# Designing a minibinder against an ABM domain-containing protein from Actinomycetota

Target sequence: MKVGMIAHHYPHASHRKEFVARVHQVAEVFRSTPGCLSAECWQTDDAVTSIVQWESEEAFAASLVAVQAAGLDLAYDEREVRPREIIRLTAA

Starting binder: QSYADLYFDAFELSNQPPSAEVRKKQPETFAKGAKAIAAEGGKVSPAVVELFISQHEKFAKANRSKLDDEGKKLAEETEEIIKKFRQ

Modelled complex:
């Protein structure tokens, strides 16, 4: 069953460019893993946003394993001004 | 509650700022997640299992000394369950 994720990061304004670069790096890794259908980076006034789709939960897990193996840190970053919002999506 | 839901909960908490609240909740979430994976009798994909283990080990390394007695007990319980995943 297809799954999706919306992730909003809320970096301090002085670090926004850095966060945009980071989410692009993560999106590139996601796109390289089997079963990732799309990974796109977007912005709002205060958020840097990832929108990602996978063909299955297994593909989602493989993407996260790959990001961790690439040394990309997904943990809280002190340059963020409020907690991330991660929204799990399922096909309607 | 499915193991995928419990894994997502653990992942979300690992994305929060370190706090007393996170240290209170994360050990419980990992313990529930480990039990849910074990209950699947080996049917959970290896990628999901390894990611869960990695997330727990990262959390425990950073926080073990700051956990209360309940949290330390839950972390030990999770670690015993995890040992069985690789056998």

All structures and binding outcomes here are computed predictions, untested by experiment.

## Step 1: Val22Ile + Lys58Glu

Does Val22Ile + Lys58Glu improve the binder's fit to the target? No, predicted binding is about the same. With or without these replacements in helices 2 and 3, the binder has no reliable placement, so contacts cannot be compared. The starting binder remains the parent sequence, on which the next step builds.

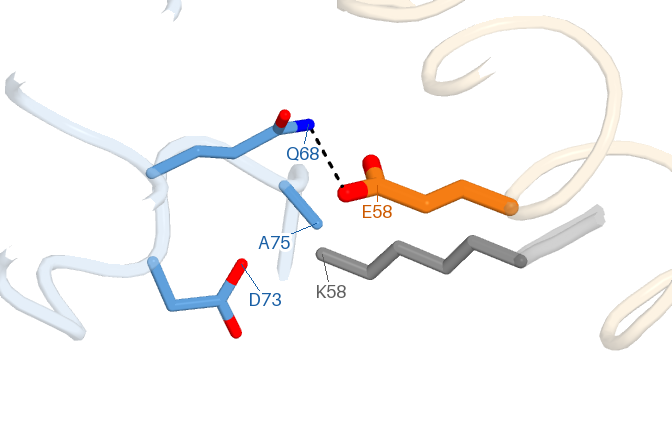
Lys58Glu, with the old side chain gray, the new one orange, and target Gln68, Asp73 and Ala75 blue. The close-ups each come from a single predicted structure, whose polar contacts are dashed; only those that persist from model to model count as bonds in the text.

## Step 2: Asn15Trp + Pro17Leu

What does Asn15Trp + Pro17Leu do to the strength of the complex? It is predicted to weaken it. Helix 1 gains a bulky ring and the following loop loses a rigid proline, but neither version docks convincingly enough to show the cause.

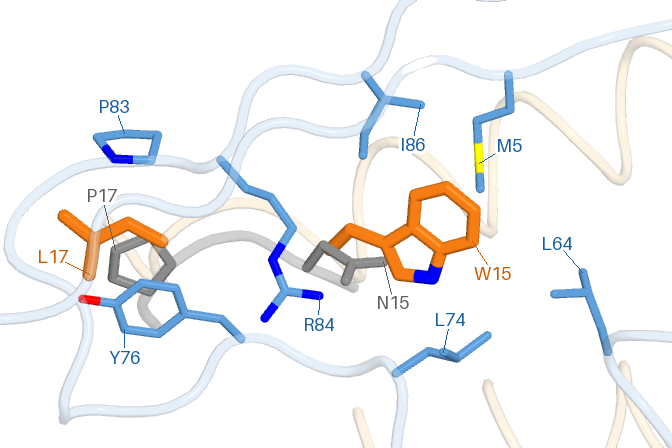
Asn15Trp + Pro17Leu, with target residues including Leu74, Tyr76, Pro83 and Arg84.

## Step 3: Phe11Leu + Phe85Leu

Is Phe11Leu + Phe85Leu a risk to binding? No, it seems to leave predicted binding alone. Helices 1 and 4 each lose an aromatic ring, the binder's placement stays uncertain, and the pair is not kept.

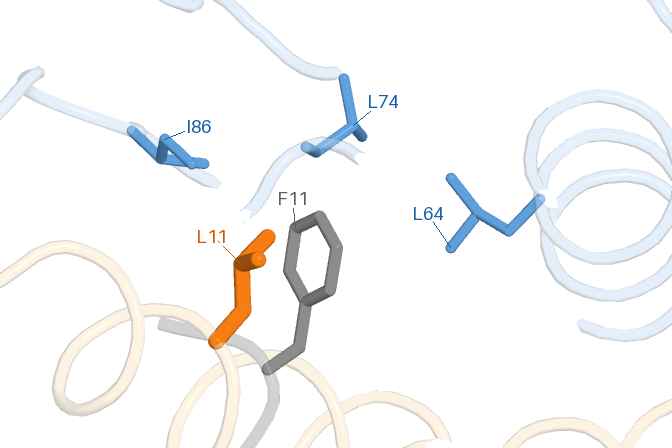
Phe11Leu, with target Leu64, Leu74 and Ile86.

## Step 4: Asn15Gln + Lys58Glu

Does Asn15Gln + Lys58Glu improve complementarity at the interface? Yes, predicted binding improves, and the binder now docks in a well-defined way. Its Gln15 hydrogen-bonds to target Arg84 and the backbone of target Leu74, and rests against target Ile86. Binder Glu58 makes no lasting contact.

Glutamine's extra methylene may bring the amide within reach of these partners, although the replacement is not tested alone. Both changes enter the parent sequence.

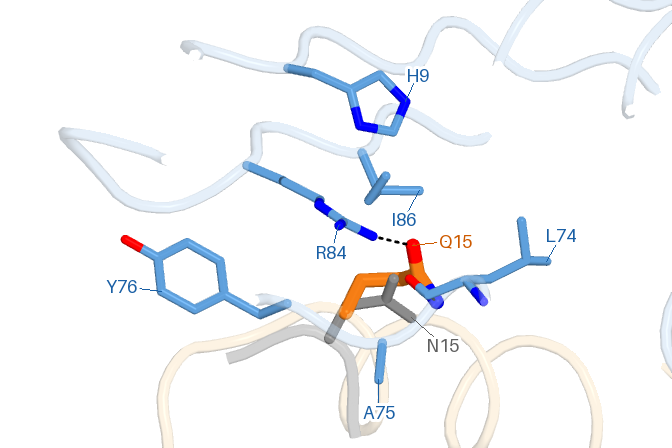
Asn15Gln, with target residues including Leu74, Arg84 and Ile86.

## Step 5: Tyr3His + Ala4Phe

How does Tyr3His + Ala4Phe affect the strength of the complex? Nothing notable is predicted. In helix 1, Tyr3 grazes target Glu58, whereas His3 grazes target Glu57. Phe4 keeps alanine's contact with target Glu57 and adds target Val3, Phe60 and Arg88. Gains and losses elsewhere may cancel this extra packing, and the parent sequence stands.

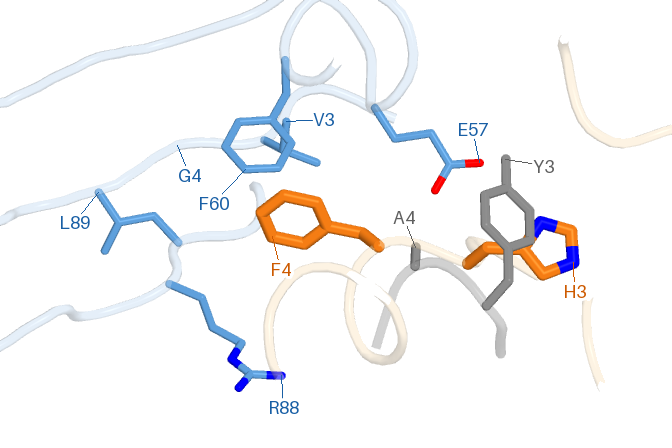
Tyr3His + Ala4Phe, with the old binder overlaid on the new pose and target residues including Val3, Glu57, Phe60 and Arg88.

## Step 6: Lys73Asp

Should we worry about Lys73Asp? No, modelled binding hardly changes. Neither side chain at this helix 4 position holds onto the target, which may explain why reversing the charge is tolerated. Binder Ser2 loses its hydrogen bond to target Glu57, and the replacement is set aside.

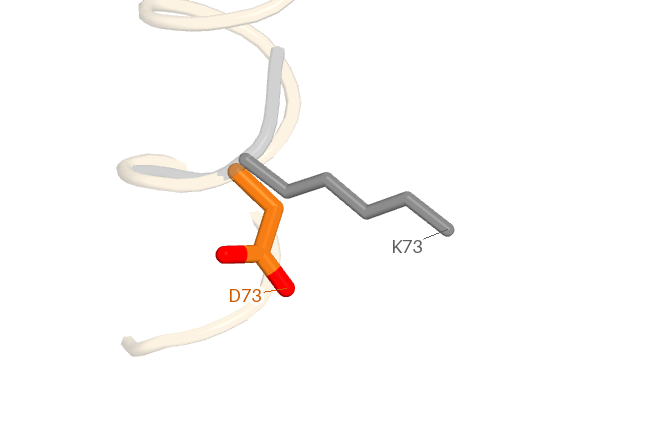
Lys73Asp, with no target residue near enough to draw.

## Step 7: Gln16Asp

Does Gln16Asp make a better match with the target? No, predicted binding is far worse. The binder's loop residue Gln16 hydrogen-bonds to the backbone of target Arg84, and with aspartate no dependable complex emerges. A shorter, charged side chain that cannot donate a hydrogen bond is plausibly a poor substitute.

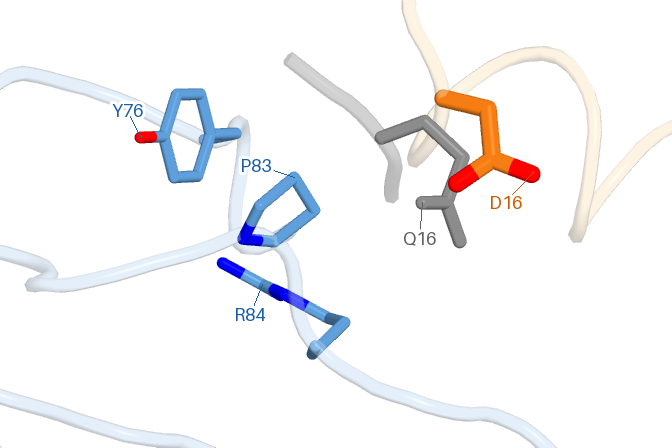
Gln16Asp, with target Tyr76, Pro83 and Arg84.

## Step 8: Glu12Lys + Gln15Ser

What does Glu12Lys + Gln15Ser do to the complex? It weakens it in the prediction. Binder Glu12 lies against target Ile86, which Lys12 only brushes. Ser15 touches target Arg84 but lacks glutamine's hydrogen bonds, and binder Asp9 loses its salt bridge to target Arg88. Serine may be too short, and lysine may be unwelcome near the target's arginines.

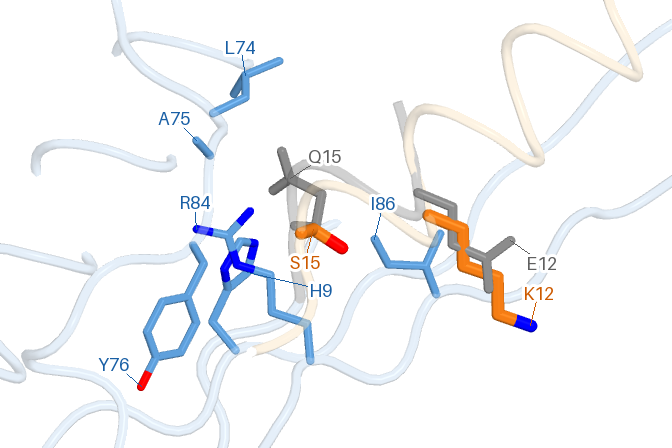
Glu12Lys + Gln15Ser, with target residues including Leu74, Arg84 and Ile86.

## Step 9: Phe8Glu + Pro17Leu

Is Phe8Glu + Pro17Leu cause for concern? Yes, binding is predicted to worsen greatly. In the parent sequence, Phe8 of helix 1 nestles among target Met5, Phe60, Ile86 and Arg88, while Pro17 meets target Tyr76 and Pro83. The variant cannot be placed reliably. Burying a charge in a largely nonpolar patch is probably costly, though the loop change may also contribute.

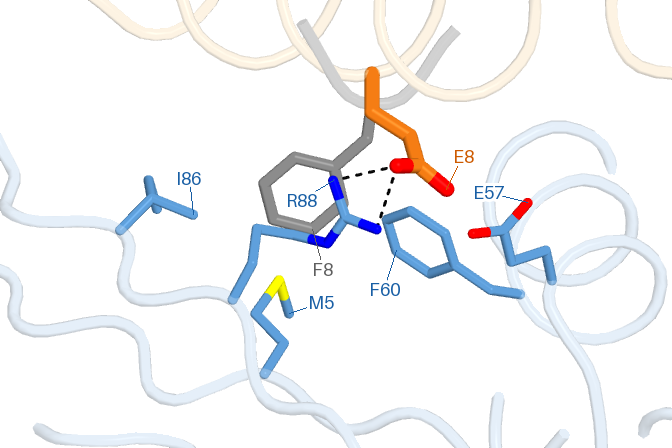
Phe8Glu, with target Met5, Glu57, Phe60, Ile86 and Arg88.

## Step 10: Ser2Tyr + Phe11Tyr

Does Ser2Tyr + Phe11Tyr improve the interface? No, predicted binding worsens and the docking becomes uncertain. Beforehand, Ser2 near the binder's N-terminus hydrogen-bonds to target Glu57, and binder Phe11 contacts target Met5, Leu64 and Leu74. A large ring might disrupt that bond, or a hydroxyl might suit the greasy patch poorly.

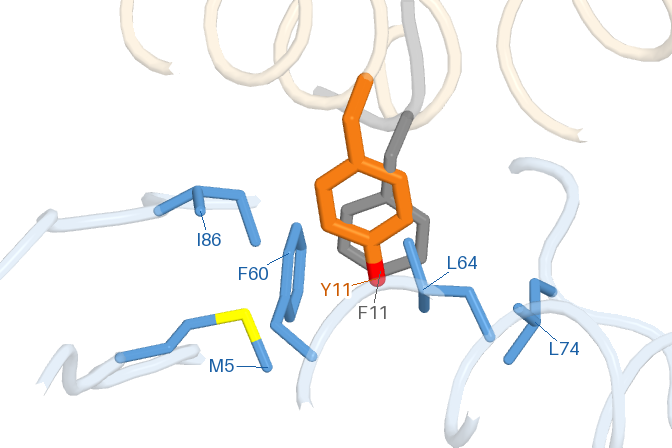
Phe11Tyr, with target residues including Met5, Leu64 and Leu74.

## Step 11: Tyr7Gly + Gln15Ser

What happens to the strength of the complex with Tyr7Gly + Gln15Ser? It is expected to fall, and no clear binding arrangement remains. Glycine removes the binder ring that covers target Ala61 and Leu64, and may loosen helix 1. Serine again removes the amide that bonds to target Leu74 and Arg84. Either loss could be responsible.

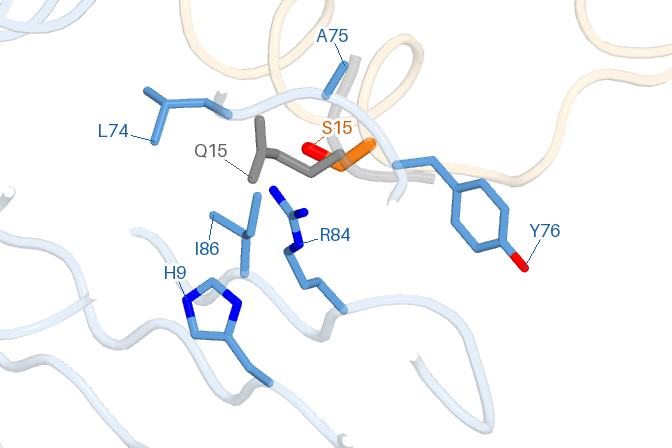
Gln15Ser, with target residues including Leu74, Ala75 and Arg84.

## Step 12: Phe11Val + Leu51Tyr

Is Phe11Val + Leu51Tyr a risk to binding? Yes, modelled binding worsens. Where binder Phe11 reaches target Met5, Leu64 and Leu74, valine only skims Leu64. In helix 3, Tyr51 keeps leucine's contacts with target Leu64, Val65 and Gln68. Binder Gln15 also loses its hydrogen bond to target Arg84. The lost packing suggests valine is too small, but its effect is not isolated.

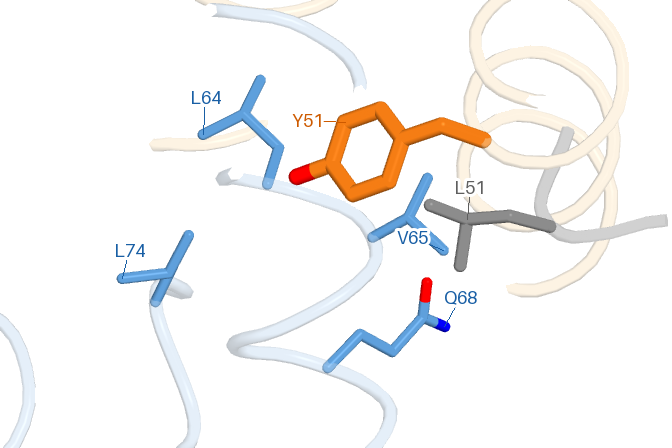
Leu51Tyr, with target Leu64, Val65, Gln68 and Leu74.

## Step 13: Phe8Trp + Phe11Gln

Does Phe8Trp + Phe11Gln improve complementarity? No, predicted binding is worse, with no trustworthy placement. Tryptophan may crowd the space beside target Met5 and Phe60, while polar glutamine may be a poor partner for target Leu64 and Leu74. The parent sequence is still that of step 4.

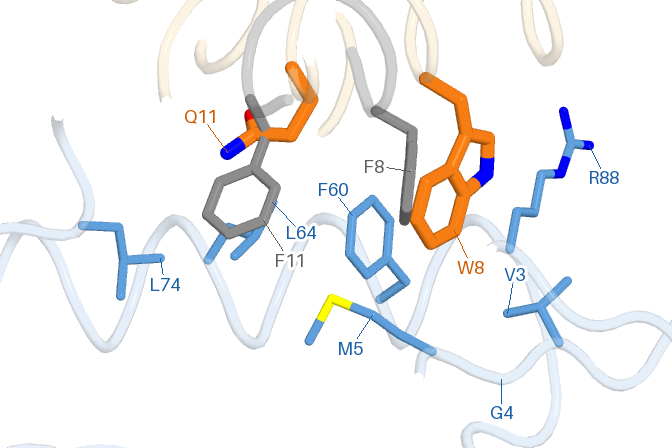
Phe8Trp + Phe11Gln, with target residues including Met5, Phe60, Leu64 and Leu74.

## Step 14: Asp5Ala + Leu51Tyr

What does Asp5Ala + Leu51Tyr do to the strength of the complex? It is predicted to strengthen it greatly. Asp5 in helix 1 forms a salt bridge and a backbone hydrogen bond with target Arg88, but sits near the like charge of target Glu57. Ala5 only brushes both, and binder Glu12 now pairs with Arg88. Tyr51 again meets target Leu64, Val65 and Gln68, as leucine does.

Relief of repulsion and a broader ring against the target helix could both help. The pair joins the parent sequence.

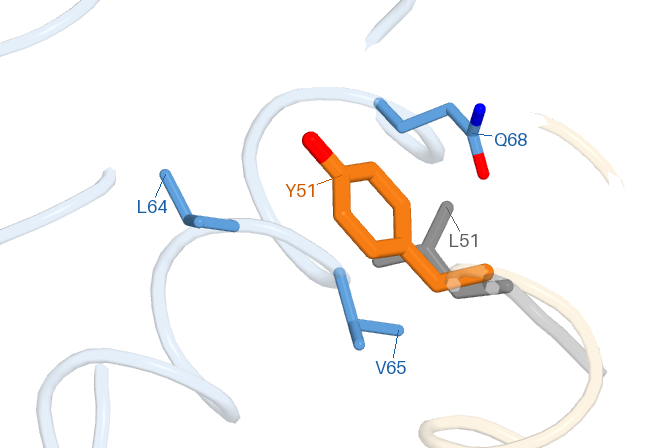
Leu51Tyr, with target Leu64, Val65 and Gln68.

## Step 15: Pro27Ala

Should we worry about Pro27Ala? No, it is expected to enhance binding. Neither residue at this helix 2 position makes a lasting target contact. However, binder Tyr7 gains packing against target Leu64 and Val65 and a hydrogen bond to target Gln68, while some binder contacts with target Glu58 and Arg88 disappear. Alanine suits helices better than proline, so it may act indirectly through the binder's fold. It is carried forward.

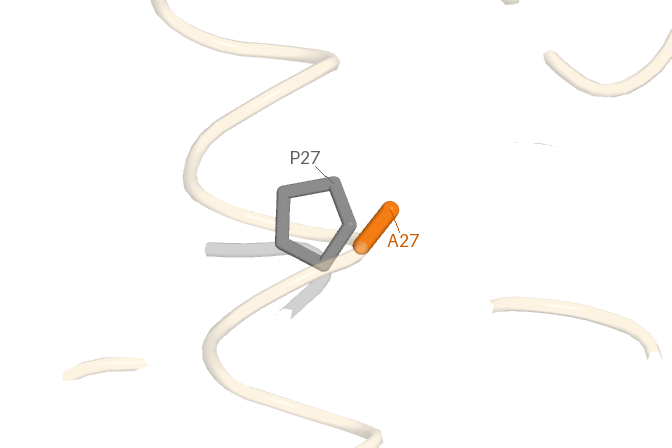
Pro27Ala, with no target residue close enough to appear.

## Step 16: Ala4Lys

Does Ala4Lys improve the fit to the target? No, predicted binding is far worse. Like alanine, Lys4 lies against target Glu57, but despite their opposite charges no salt bridge appears. The binder shifts: its Ser2 loses the hydrogen bond to Glu57, and its Tyr7 leaves target Leu64 and Val65 for Phe60. This rearrangement may be the cost. Bulk alone is a doubtful explanation, since step 5 tolerates phenylalanine here.

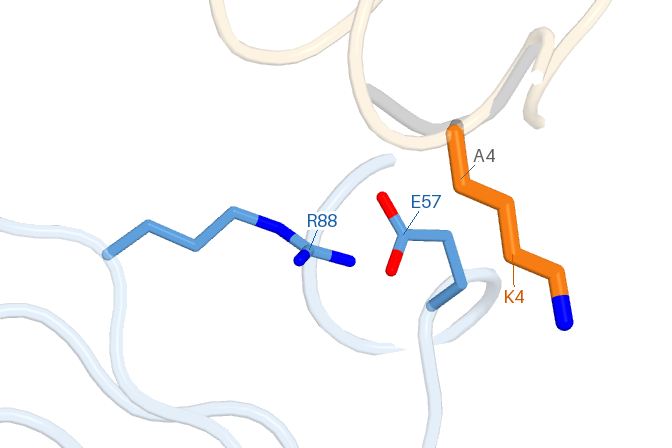
Ala4Lys, with the old binder overlaid on the new pose beside target Glu57 and Arg88.

## Step 17: Phe11Leu

How does Phe11Leu alone affect the strength of the complex? It sharply weakens it in the prediction. Binder Phe11 now contacts target Gln68 and Leu74, whereas leucine meets target Phe60 and Leu74. Despite gains elsewhere, binder Tyr7 loses its hold on target Val65 and Gln68, suggesting that the Phe11 ring supports its neighbor. The neutral result in step 3 may simply reflect a binder with no settled interface to lose.

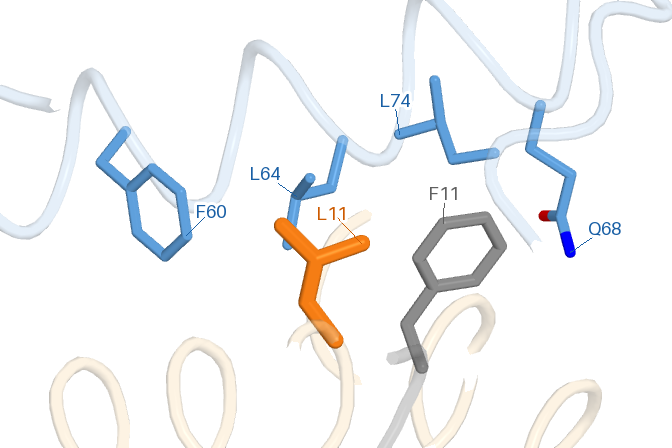
Phe11Leu, with target Phe60, Leu64, Gln68 and Leu74.

## What this target wants from a binder

The best design comes from step 15 and carries Asp5Ala + Asn15Gln + Pro27Ala + Leu51Tyr + Lys58Glu. Its interface is modelled with confidence, and its predicted binding is far better than the starting binder's.

Final binder: QSYAALYFDAFELSQQPPSAEVRKKQAETFAKGAKAIAAEGGKVSPAVVEYFISQHEEFAKANRSKLDDEGKKLAEETEEIIKKFRQ

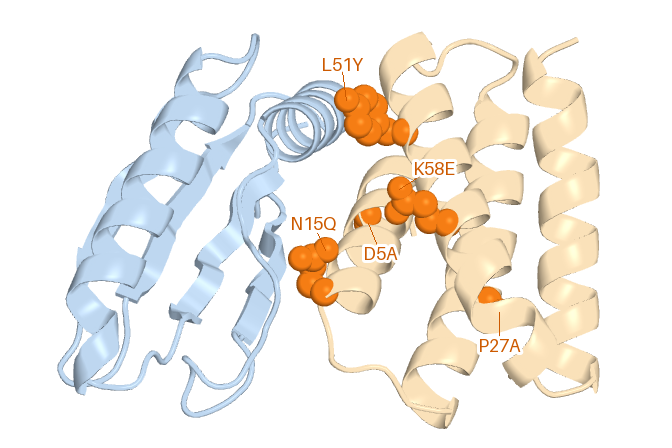
The whole final complex, with the target pale blue, the binder pale orange, and side chains that differ from the start as orange spheres.

The predictions favor an aromatic face on binder helix 1. Tyr7 lies along target Ala61, Leu64 and Val65 and hydrogen-bonds to Gln68. Phe8 sits among target Met5, Phe60, Leu64 and Ile86, and Phe11 covers target Gln68 and Leu74. From helix 3, Val48 and Tyr51 extend this packing around target Val65.

Around that core, they favor well-placed polar groups. Binder Gln15 bonds to the backbone of target Ala75 and Tyr76, with Gln16 and Pro17 retained in the adjoining binder loop. Acidic Asp9 and Glu12 pair with target Arg88 and Arg84, respectively. Near target Glu57, uncharged residues suit binder positions 4 and 5, and away from the interface alanine is preferred to proline at position 27.

The clearest replacements to avoid are Ala4Lys, Phe11Leu and Gln16Asp, each predicted to be very costly alone. Replacing binder Tyr7, Phe8 or Pro17, or shortening Gln15, also looks unfavorable, though that evidence comes only from paired changes.